Nanobody variants against an ANTAR domain-containing protein

Target, an ANTAR domain-containing protein from Actinomycetes: MGTSSELNGVLSERHVIAIAVGMLMQRCKLRRIDATRRLTQVATVSKVSMFDAASLLIDTHPRPLRPEYN

Starting nanobody (VHH): QVQLQESGGGLVQAGGSLRLSCTTSGRTFSIYVSSWFRQAPGEEREFVGAISSRSGRTYYADSVKGRFTISRDNAKNTFYLQMNSLKTEDTAVYYCAAGGKDLGTSASAYDYWGQGTQVTVSS

A model of the two together, with the target as the first chain:
């Protein structure tokens, strides 16, 4: 079935969460597991999905795109 | 440096609607996310929703999805919380917040807060 059809070249929820975790790792000097835990804690306390917490973090502090692709 | 002022609170019947406004002033260029929180007596502030000034995307706590809508009027430096299908559980002081550093669903992420406006939903 087309469970991935919503992704039509846009970022998946998993990818968005990974980007947010990476931003936390960099800003807070955290290992990936610790950054993941912090994002999870915030999502749980705030009663939002992991995807929404991650998306809002990215919107709050969007990173400039690098000149090279990827 | 950023000042926030809420308005529009009041008493409303369950099932009714109410629109809150938050007017911003000061150094608004540095505001990327504007949000609404609420606090019932004896509880911690609870995230309600947010709007990004860059993308226009909105975000909502699960308890209010489908009932509440956030919008922004850049010409008036104002953002809004439209509350529909109100329930007695929605009774709280509502605060607008701006700034946001890291995890914008957390109250600790915001440097600037309004004074709060009371919303009371009667059964």
């Amino acid at each position: 079935m087309g469970t991935s059809s919503e992704l039509n070249g846009v970022l998946s929820e998993r990818h968005v969460i990974a980007i947010a975790v990476g931003m936390l790792m960099q800003r807070c000097k955290l290992r990936r597991i610790d950054a993941t835990r912090r994002l999870t804690q915030v999502a749980t306390v705030s009663k939002v999905s992991m995807f929404d917490a991650a998306s809002l973090l990215i919107d709050t502090h969007p990173r400039p795109l690098r000149p090279e692709y990827n | 440096q950023v000042q926030l002022q809420e308005s529009g609170g009041g008493l409303v019947q369950a099932g009714g609607s109410l629109r809150l406004s938050c007017t911003t002033s000061g150094r608004t260029f540095s505001i990327y996310v504007s949000s609404w929180f609420r606090q019932a007596p004896g509880e911690e502030r609870e995230f309600v929703g947010a709007i990004s000034s860059r993308s226009g995307r909105t975000y909502y706590a699960d308890s209010v999805k489908g009932r509440f809508t956030i919008s922004r009027d850049n010409a008036k430096n104002t953002f809004y919380l439209q509350m529909n299908s109100l329930k007695t559980e929605d009774t709280a002081v509502y605060y607008c917040a701006a700034g946001g550093k890291d995890l914008g669903t957390s109250a600790s992420a915001y440097d600037y807060w309004g004074q709060g406006t009371q919303v009371t939903v009667s059964s």

The site is mostly helical. Target residues Leu24, Leu39, Val42, Leu56 and Leu57, with Val48 from a loop, offer nonpolar surface, while Arg27, Arg38, Ser46, Asp52, Asp59 and Thr60 add charged and polar groups. The target's His61 and Pro62 follow in a loop. The nanobody meets the site with all three CDRs and part of its framework. Numbering runs sequentially along each chain, not by an antibody scheme. All structures and binding effects described here are computed predictions, not measurements.

The first design adds Ser52Asn in CDR2 and Thr105Ser in CDR3 to the start and is about as likely to bind, by the model. Asn52 gains a hydrogen bond to target Asp59, but binder Ser55 loses its own, which suggests an even trade. Ser105 keeps the hydrogen bonds to target Ser46 but, lacking threonine's methyl group, stops packing against target Val48. The start remains the running best.

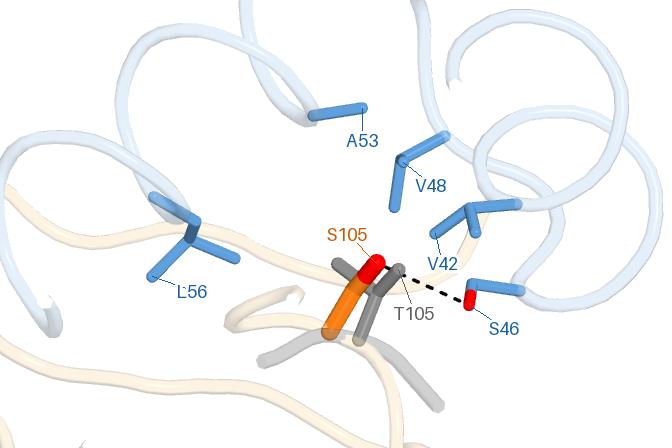
Thr105Ser, with the old side chain gray, the new one orange, and target residues including Ser46 and Val48 blue. In every panel, a dashed line is a polar contact in that particular model; some don't hold up in repeat predictions, and the text doesn't count them.

Tyr110Ser, in CDR3, leaves the modelled chance of binding about the same and is not kept. The tyrosine only grazes target Leu56, and the serine makes no lasting contact, so this position appears peripheral. Binder Ala50 and Leu103 also lose some packing, at no evident cost.

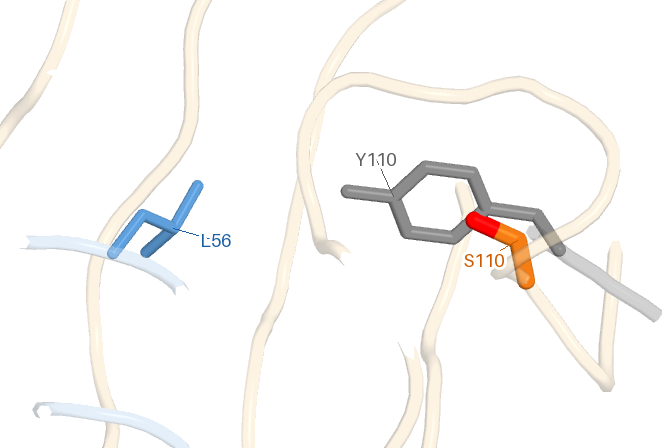
Tyr110Ser beside target Leu56.

With Ser52Arg, the nanobody is less likely to bind, by the model. The small serine rests against target Asp59, whereas the arginine variant has no reliably predicted position on the target. Arginine complements aspartate in charge, but there may be too little room for it here.

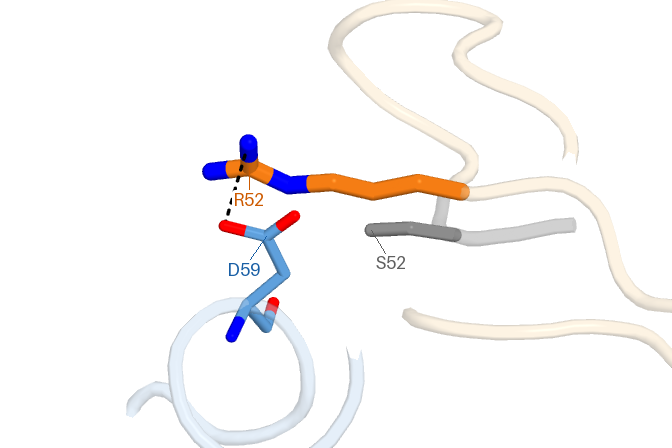
Ser52Arg beside target Asp59.

Pairing Lys101Gly with Thr105Ser in CDR3 makes little difference to predicted binding. Lys101 has a backbone hydrogen bond to target His61, while Gly101 only brushes target Thr60. Ser105 again holds target Ser46 and lets go of Val48, and binder Asp102 gains packing against target Arg27. The start is still the running best.

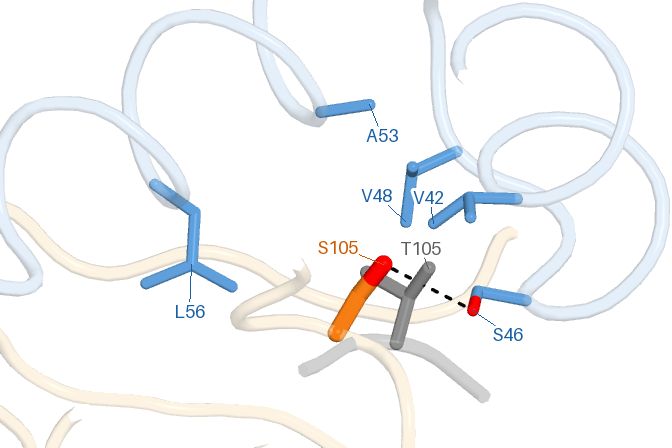
Thr105Ser among target Val42, Ser46, Val48 and Leu56.

Asp102Gly, in CDR3, is more likely to bind, by the model, and becomes the running best. It gives up a salt bridge with target Arg27 for a backbone hydrogen bond to target Thr60. Glycine allows backbone shapes that other residues resist, so the loop may settle against the helix in a way that outweighs the lost charge pair.

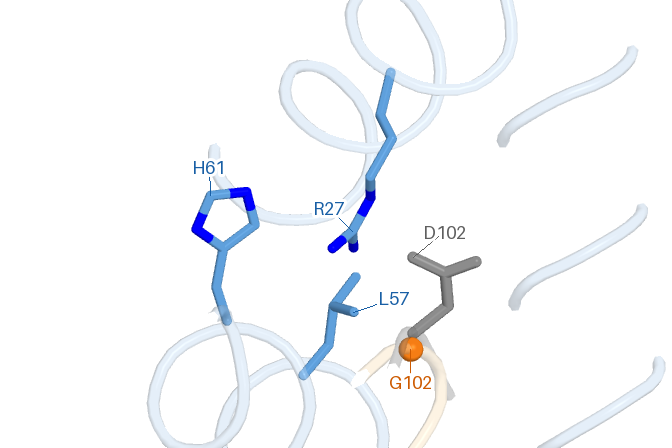
Asp102Gly with target Arg27, Leu57 and His61.

Adding Lys101His and Thr105Tyr makes binding far less likely in the model. In the running best, Lys101 only skims target Thr60, but Thr105 hydrogen-bonds to target Ser46 and fits against Ser46 and Val48. The variant cannot be placed with confidence. A tyrosine ring may be too large for threonine's spot, though neither mutation is tested alone.

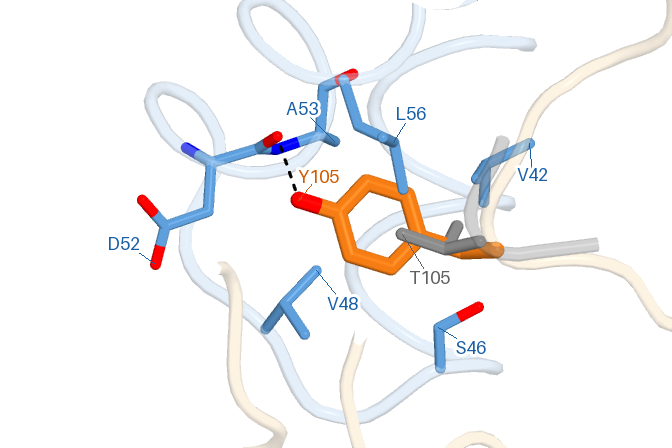
Thr105Tyr among target Val42, Ser46, Val48, Asp52 and Leu56.

Arg54Tyr in CDR2 and Gly104Ala in CDR3 give a design that is far more likely to bind, by the model, and both are carried forward. Arg54 hydrogen-bonds to the backbone of target His61, whereas Tyr54 lies against target Pro62, and aromatic rings generally pair well with proline. Gly104 is only lightly in touch with target Leu56 and Thr60, while alanine's methyl group packs against Leu56. Binder Ser52 also gains a hydrogen bond to target Asp59. Either mutation, or both, could account for the gain.

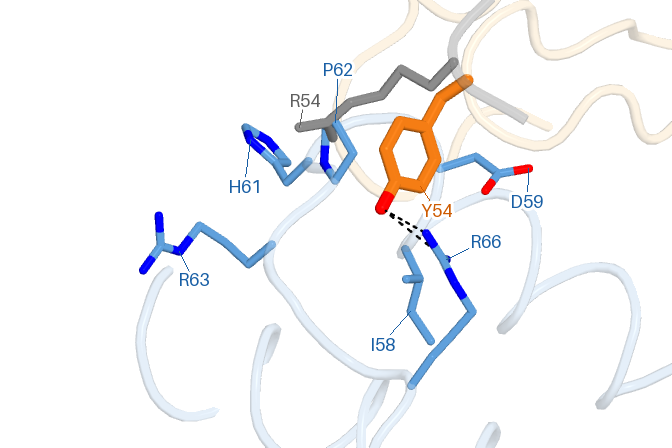
Arg54Tyr near target Asp59, His61, Pro62 and Arg63.

The model rates the next design, Tyr54Trp with Gly100Ala, less likely to bind. Trp54 keeps the contact with target Pro62 and extends to Arg63, while CDR3 position 100 hardly reaches target Thr60 as either glycine or alanine. These contacts do not explain the decline.

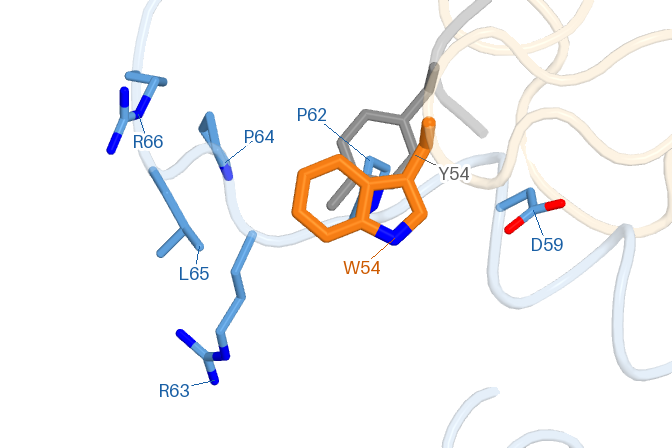
Tyr54Trp alongside target Asp59 and Pro62 through Arg66.

Tyr54Arg with Lys101Arg lowers the predicted likelihood of binding. Arg54 still lies against target Pro62, and Arg101, like the lysine, makes only glancing contact. However, binder Val33 loses its packing against target Leu56 and Asp59, which may signal a looser fit. The running best keeps Tyr54 and Lys101.

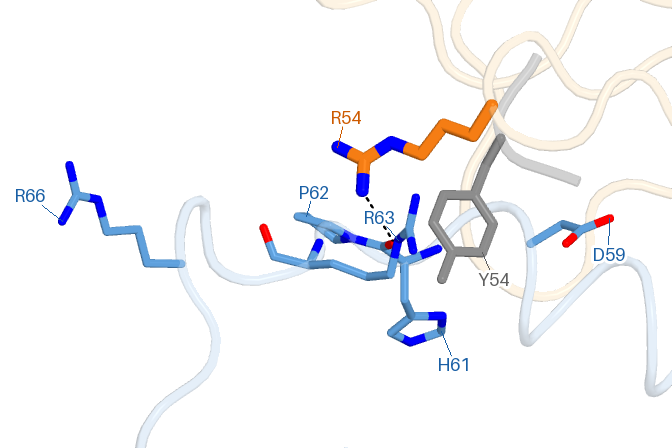
Tyr54Arg near target Asp59, His61, Pro62 and Arg63.

Tyr32Asn, in CDR1, is about as likely to bind as the running best, by the model, and is not adopted. Tyr32 packs against target Pro62, while the shorter asparagine just grazes Asp59 and Pro62. The ring seems dispensable in this setting, perhaps because binder Tyr54 also covers that proline.

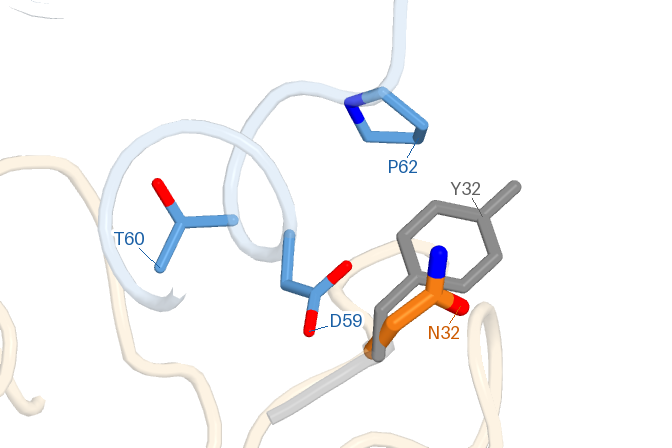
Tyr32Asn with target Asp59, Thr60 and Pro62.

Tyr32Leu together with Lys101Leu is far less likely to bind, by the model. Beforehand, Tyr32 rests on target Pro62 and Lys101 sits at the edge of target Thr60 and His61. Afterwards, no dependable arrangement of the complex emerges. Both mutations remove polar groups, which might suit this rim poorly, but there are no new contacts from which to judge.

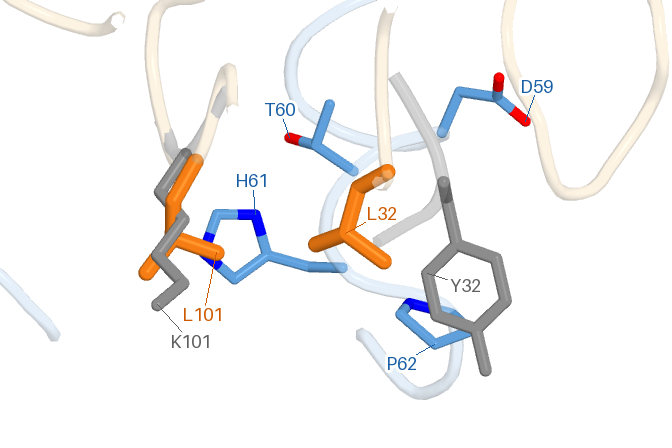
Tyr32Leu and Lys101Leu beside target Asp59 through Pro62.

Combining Tyr32Asn with Ala104Leu makes the nanobody more likely to bind, by the model, and this design becomes the running best. Asn32 exchanges packing against target Pro62 for a hydrogen bond to the backbone of target Thr60. Leu104 spans target Leu56 and Thr60, where alanine packs against Leu56 alone. Since Tyr32Asn by itself changes little, the leucine probably drives the gain by filling more space, alone or in concert with Asn32.

The surrounding contacts adjust too. Binder Ser52 gains a hydrogen bond to the backbone of target Asp59, binder Tyr59 packs against that aspartate, and binder Tyr54 meets target Thr60. Meanwhile binder Val33 comes away from target Leu56 and Asp59, and binder Phe47 from Leu56.

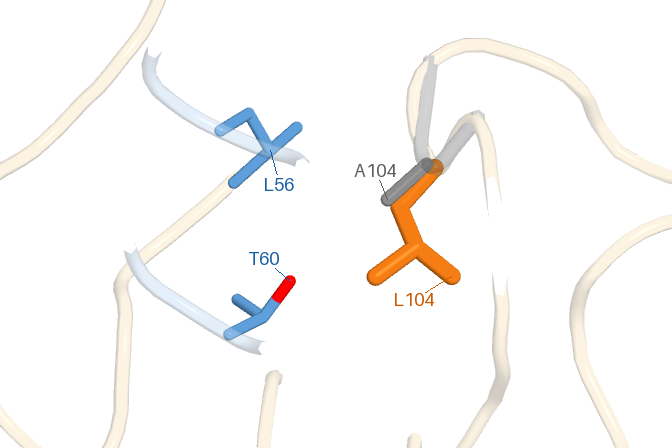
Ala104Leu with target Leu56 and Thr60.

Lys101Trp plus Leu103Ala leaves the design far less likely to bind in the prediction. In the running best, Leu103 nestles among target Leu24, Arg38, Leu39, Val42 and Leu57, and Lys101 lies against target Arg27 despite their like charges. The variant has no trustworthy placement. Alanine would leave that largely nonpolar pocket underfilled, a plausible cause, although the bulky tryptophan may contribute.

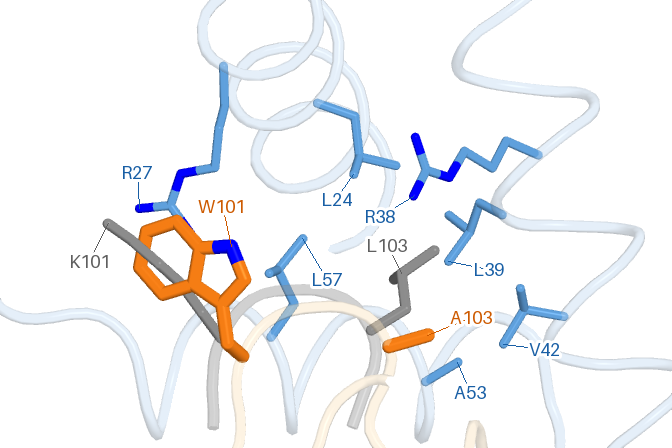
Leu103Ala and Lys101Trp laid onto the earlier design's pose, with target Leu24, Arg27, Arg38, Leu39, Val42 and Leu57.

With Asn32Asp and Thr105Ser, binding is far less likely, by the model. Asp32 loses the hydrogen bond to the backbone of target Thr60, and Ser105 keeps target Ser46 but loses Val48. Binder Ser52 also loses its hydrogen bonds to target Asp59, and binder Tyr54 its packing against Thr60, though binder Val33 regains target Leu56. Aspartate lacks asparagine's hydrogen-bond donor and brings a negative charge near target Asp59. Because Thr105Ser is tolerated in earlier pairs, Asp32 is the likelier cause, but it is not isolated here.

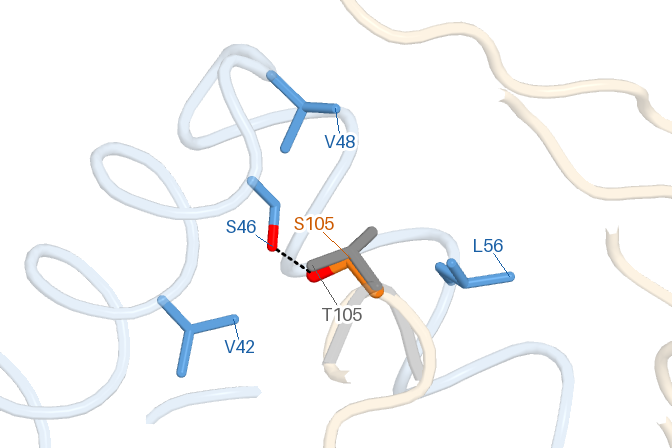
Thr105Ser with target Val42, Ser46, Val48 and Leu56.

A design carrying Val33Ser in CDR1 and Tyr54Ser in CDR2 comes out of the model less likely to bind. Valine and tyrosine both pack against target Thr60, and neither serine does. Ser54 hydrogen-bonds to the backbone of target Asp59, but binder Ser52 loses that same bond. The lost packing appears to outweigh a new contact between binder Leu104 and target His61.

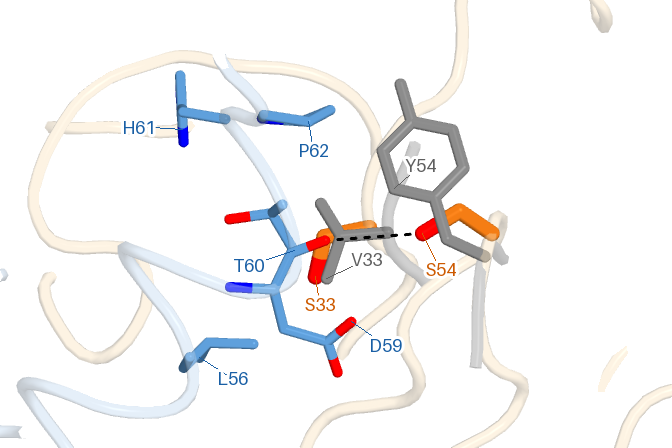
Tyr54Ser and Val33Ser near target Leu56, Asp59, Thr60 and Pro62.

Ser52Thr with the framework mutation Tyr59Leu is far less likely to bind, by the model. Binder Tyr59 lies across target Ser55, Leu56 and Asp59 and hydrogen-bonds to Asp59. Leucine, which has no hydroxyl, only packs against target Asp52 and Leu56. Thr52 keeps its bond to the side chain of target Asp59 and adds contact with Thr60, but loses the bond to Asp59's backbone. Binder Tyr54 and Thr105 lose packing as well. A thinner hydrogen-bond network around target Asp59 is a reasonable explanation, and both mutations affect it.

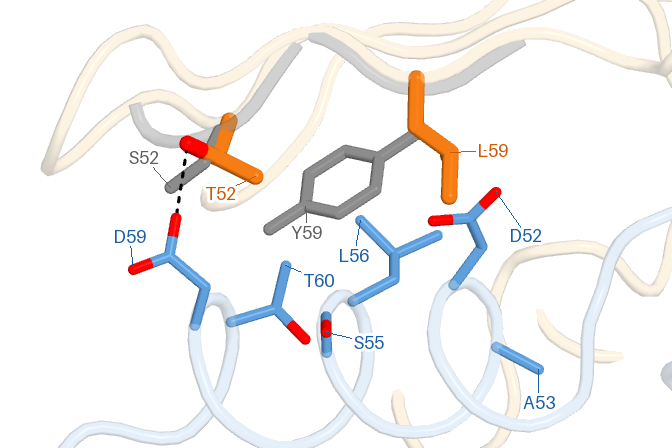
Tyr59Leu and Ser52Thr with target Asp52, Ser55, Leu56, Asp59 and Thr60.

Tyr59Met and Gly102Ala together make predicted binding far less likely, and the running best stands. The nanobody shifts on the target. Met59 lacks tyrosine's bond to target Asp59 and sits against target Val42, Ser46, Val48 and Leu56, while Ala102, like the glycine it replaces, makes only faint contact. Binder Asn32 trades the backbone of target Thr60 for that of Asp59 and His61, and binder Phe47 and Ala50 lose their packing. Either the missing tyrosine or a less flexible CDR3 could underlie the shift.

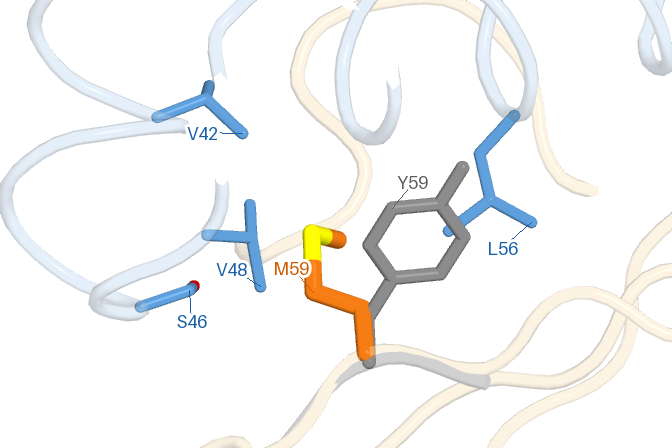
Tyr59Met, with the old binder laid onto the new pose, near target Val42, Ser46, Val48 and Leu56.

The best design overall carries Tyr32Asn, Arg54Tyr, Asp102Gly and Gly104Leu relative to the start. By the model it is far more likely to bind than the start, and its interface is predicted with confidence.

Its sequence: QVQLQESGGGLVQAGGSLRLSCTTSGRTFSINVSSWFRQAPGEEREFVGAISSYSGRTYYADSVKGRFTISRDNAKNTFYLQMNSLKTEDTAVYYCAAGGKGLLTSASAYDYWGQGTQVTVSS

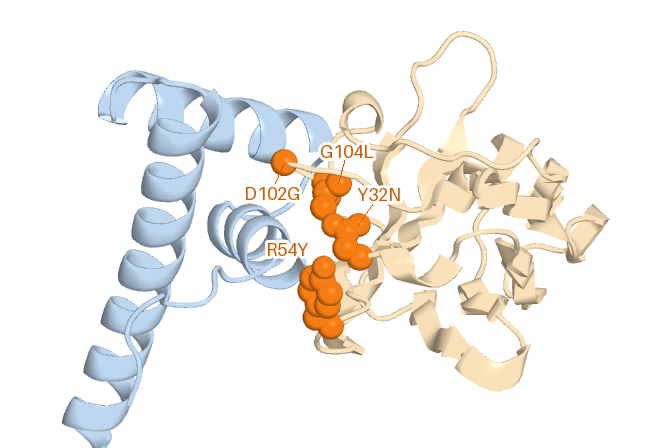
The whole final complex, with the target pale blue, the binder pale orange and the side chains that differ from the start as orange spheres.

Against this target, the predictions favor a CDR3 that combines flexibility with nonpolar bulk. That means glycine at 102, leucine at 103 in the pocket formed by target Leu24, Arg38, Leu39, Val42 and Leu57, and leucine at 104 over target Leu56 and Thr60. Position 105 suits a small hydroxyl side chain that bonds to target Ser46, with threonine also reaching Val48.

They also favor hydrogen-bond donors around target Asp59, supplied by binder Ser52, Ser55 and Tyr59. At target Thr60, the binder's neutral Asn32 bonds to the backbone while Val33 and Tyr54 provide packing. In the final model, binder Arg57 and Lys65 form salt bridges with target Asp52, and binder Phe47, Ala50 and Asp62 meet target Val48, Leu56 and Lys47 respectively, though no mutation tests these positions.

The predictions disfavor arginine at binder position 52 and prefer glycine to aspartate at 102, despite the salt bridge aspartate offers. Other cautions come from paired mutations and are less certain: avoid shrinking Leu103, replacing Tyr59 with leucine or methionine, putting tyrosine at 105, placing aspartate at 32, using leucine at both 32 and 101, or trimming Val33 and Tyr54 to serine.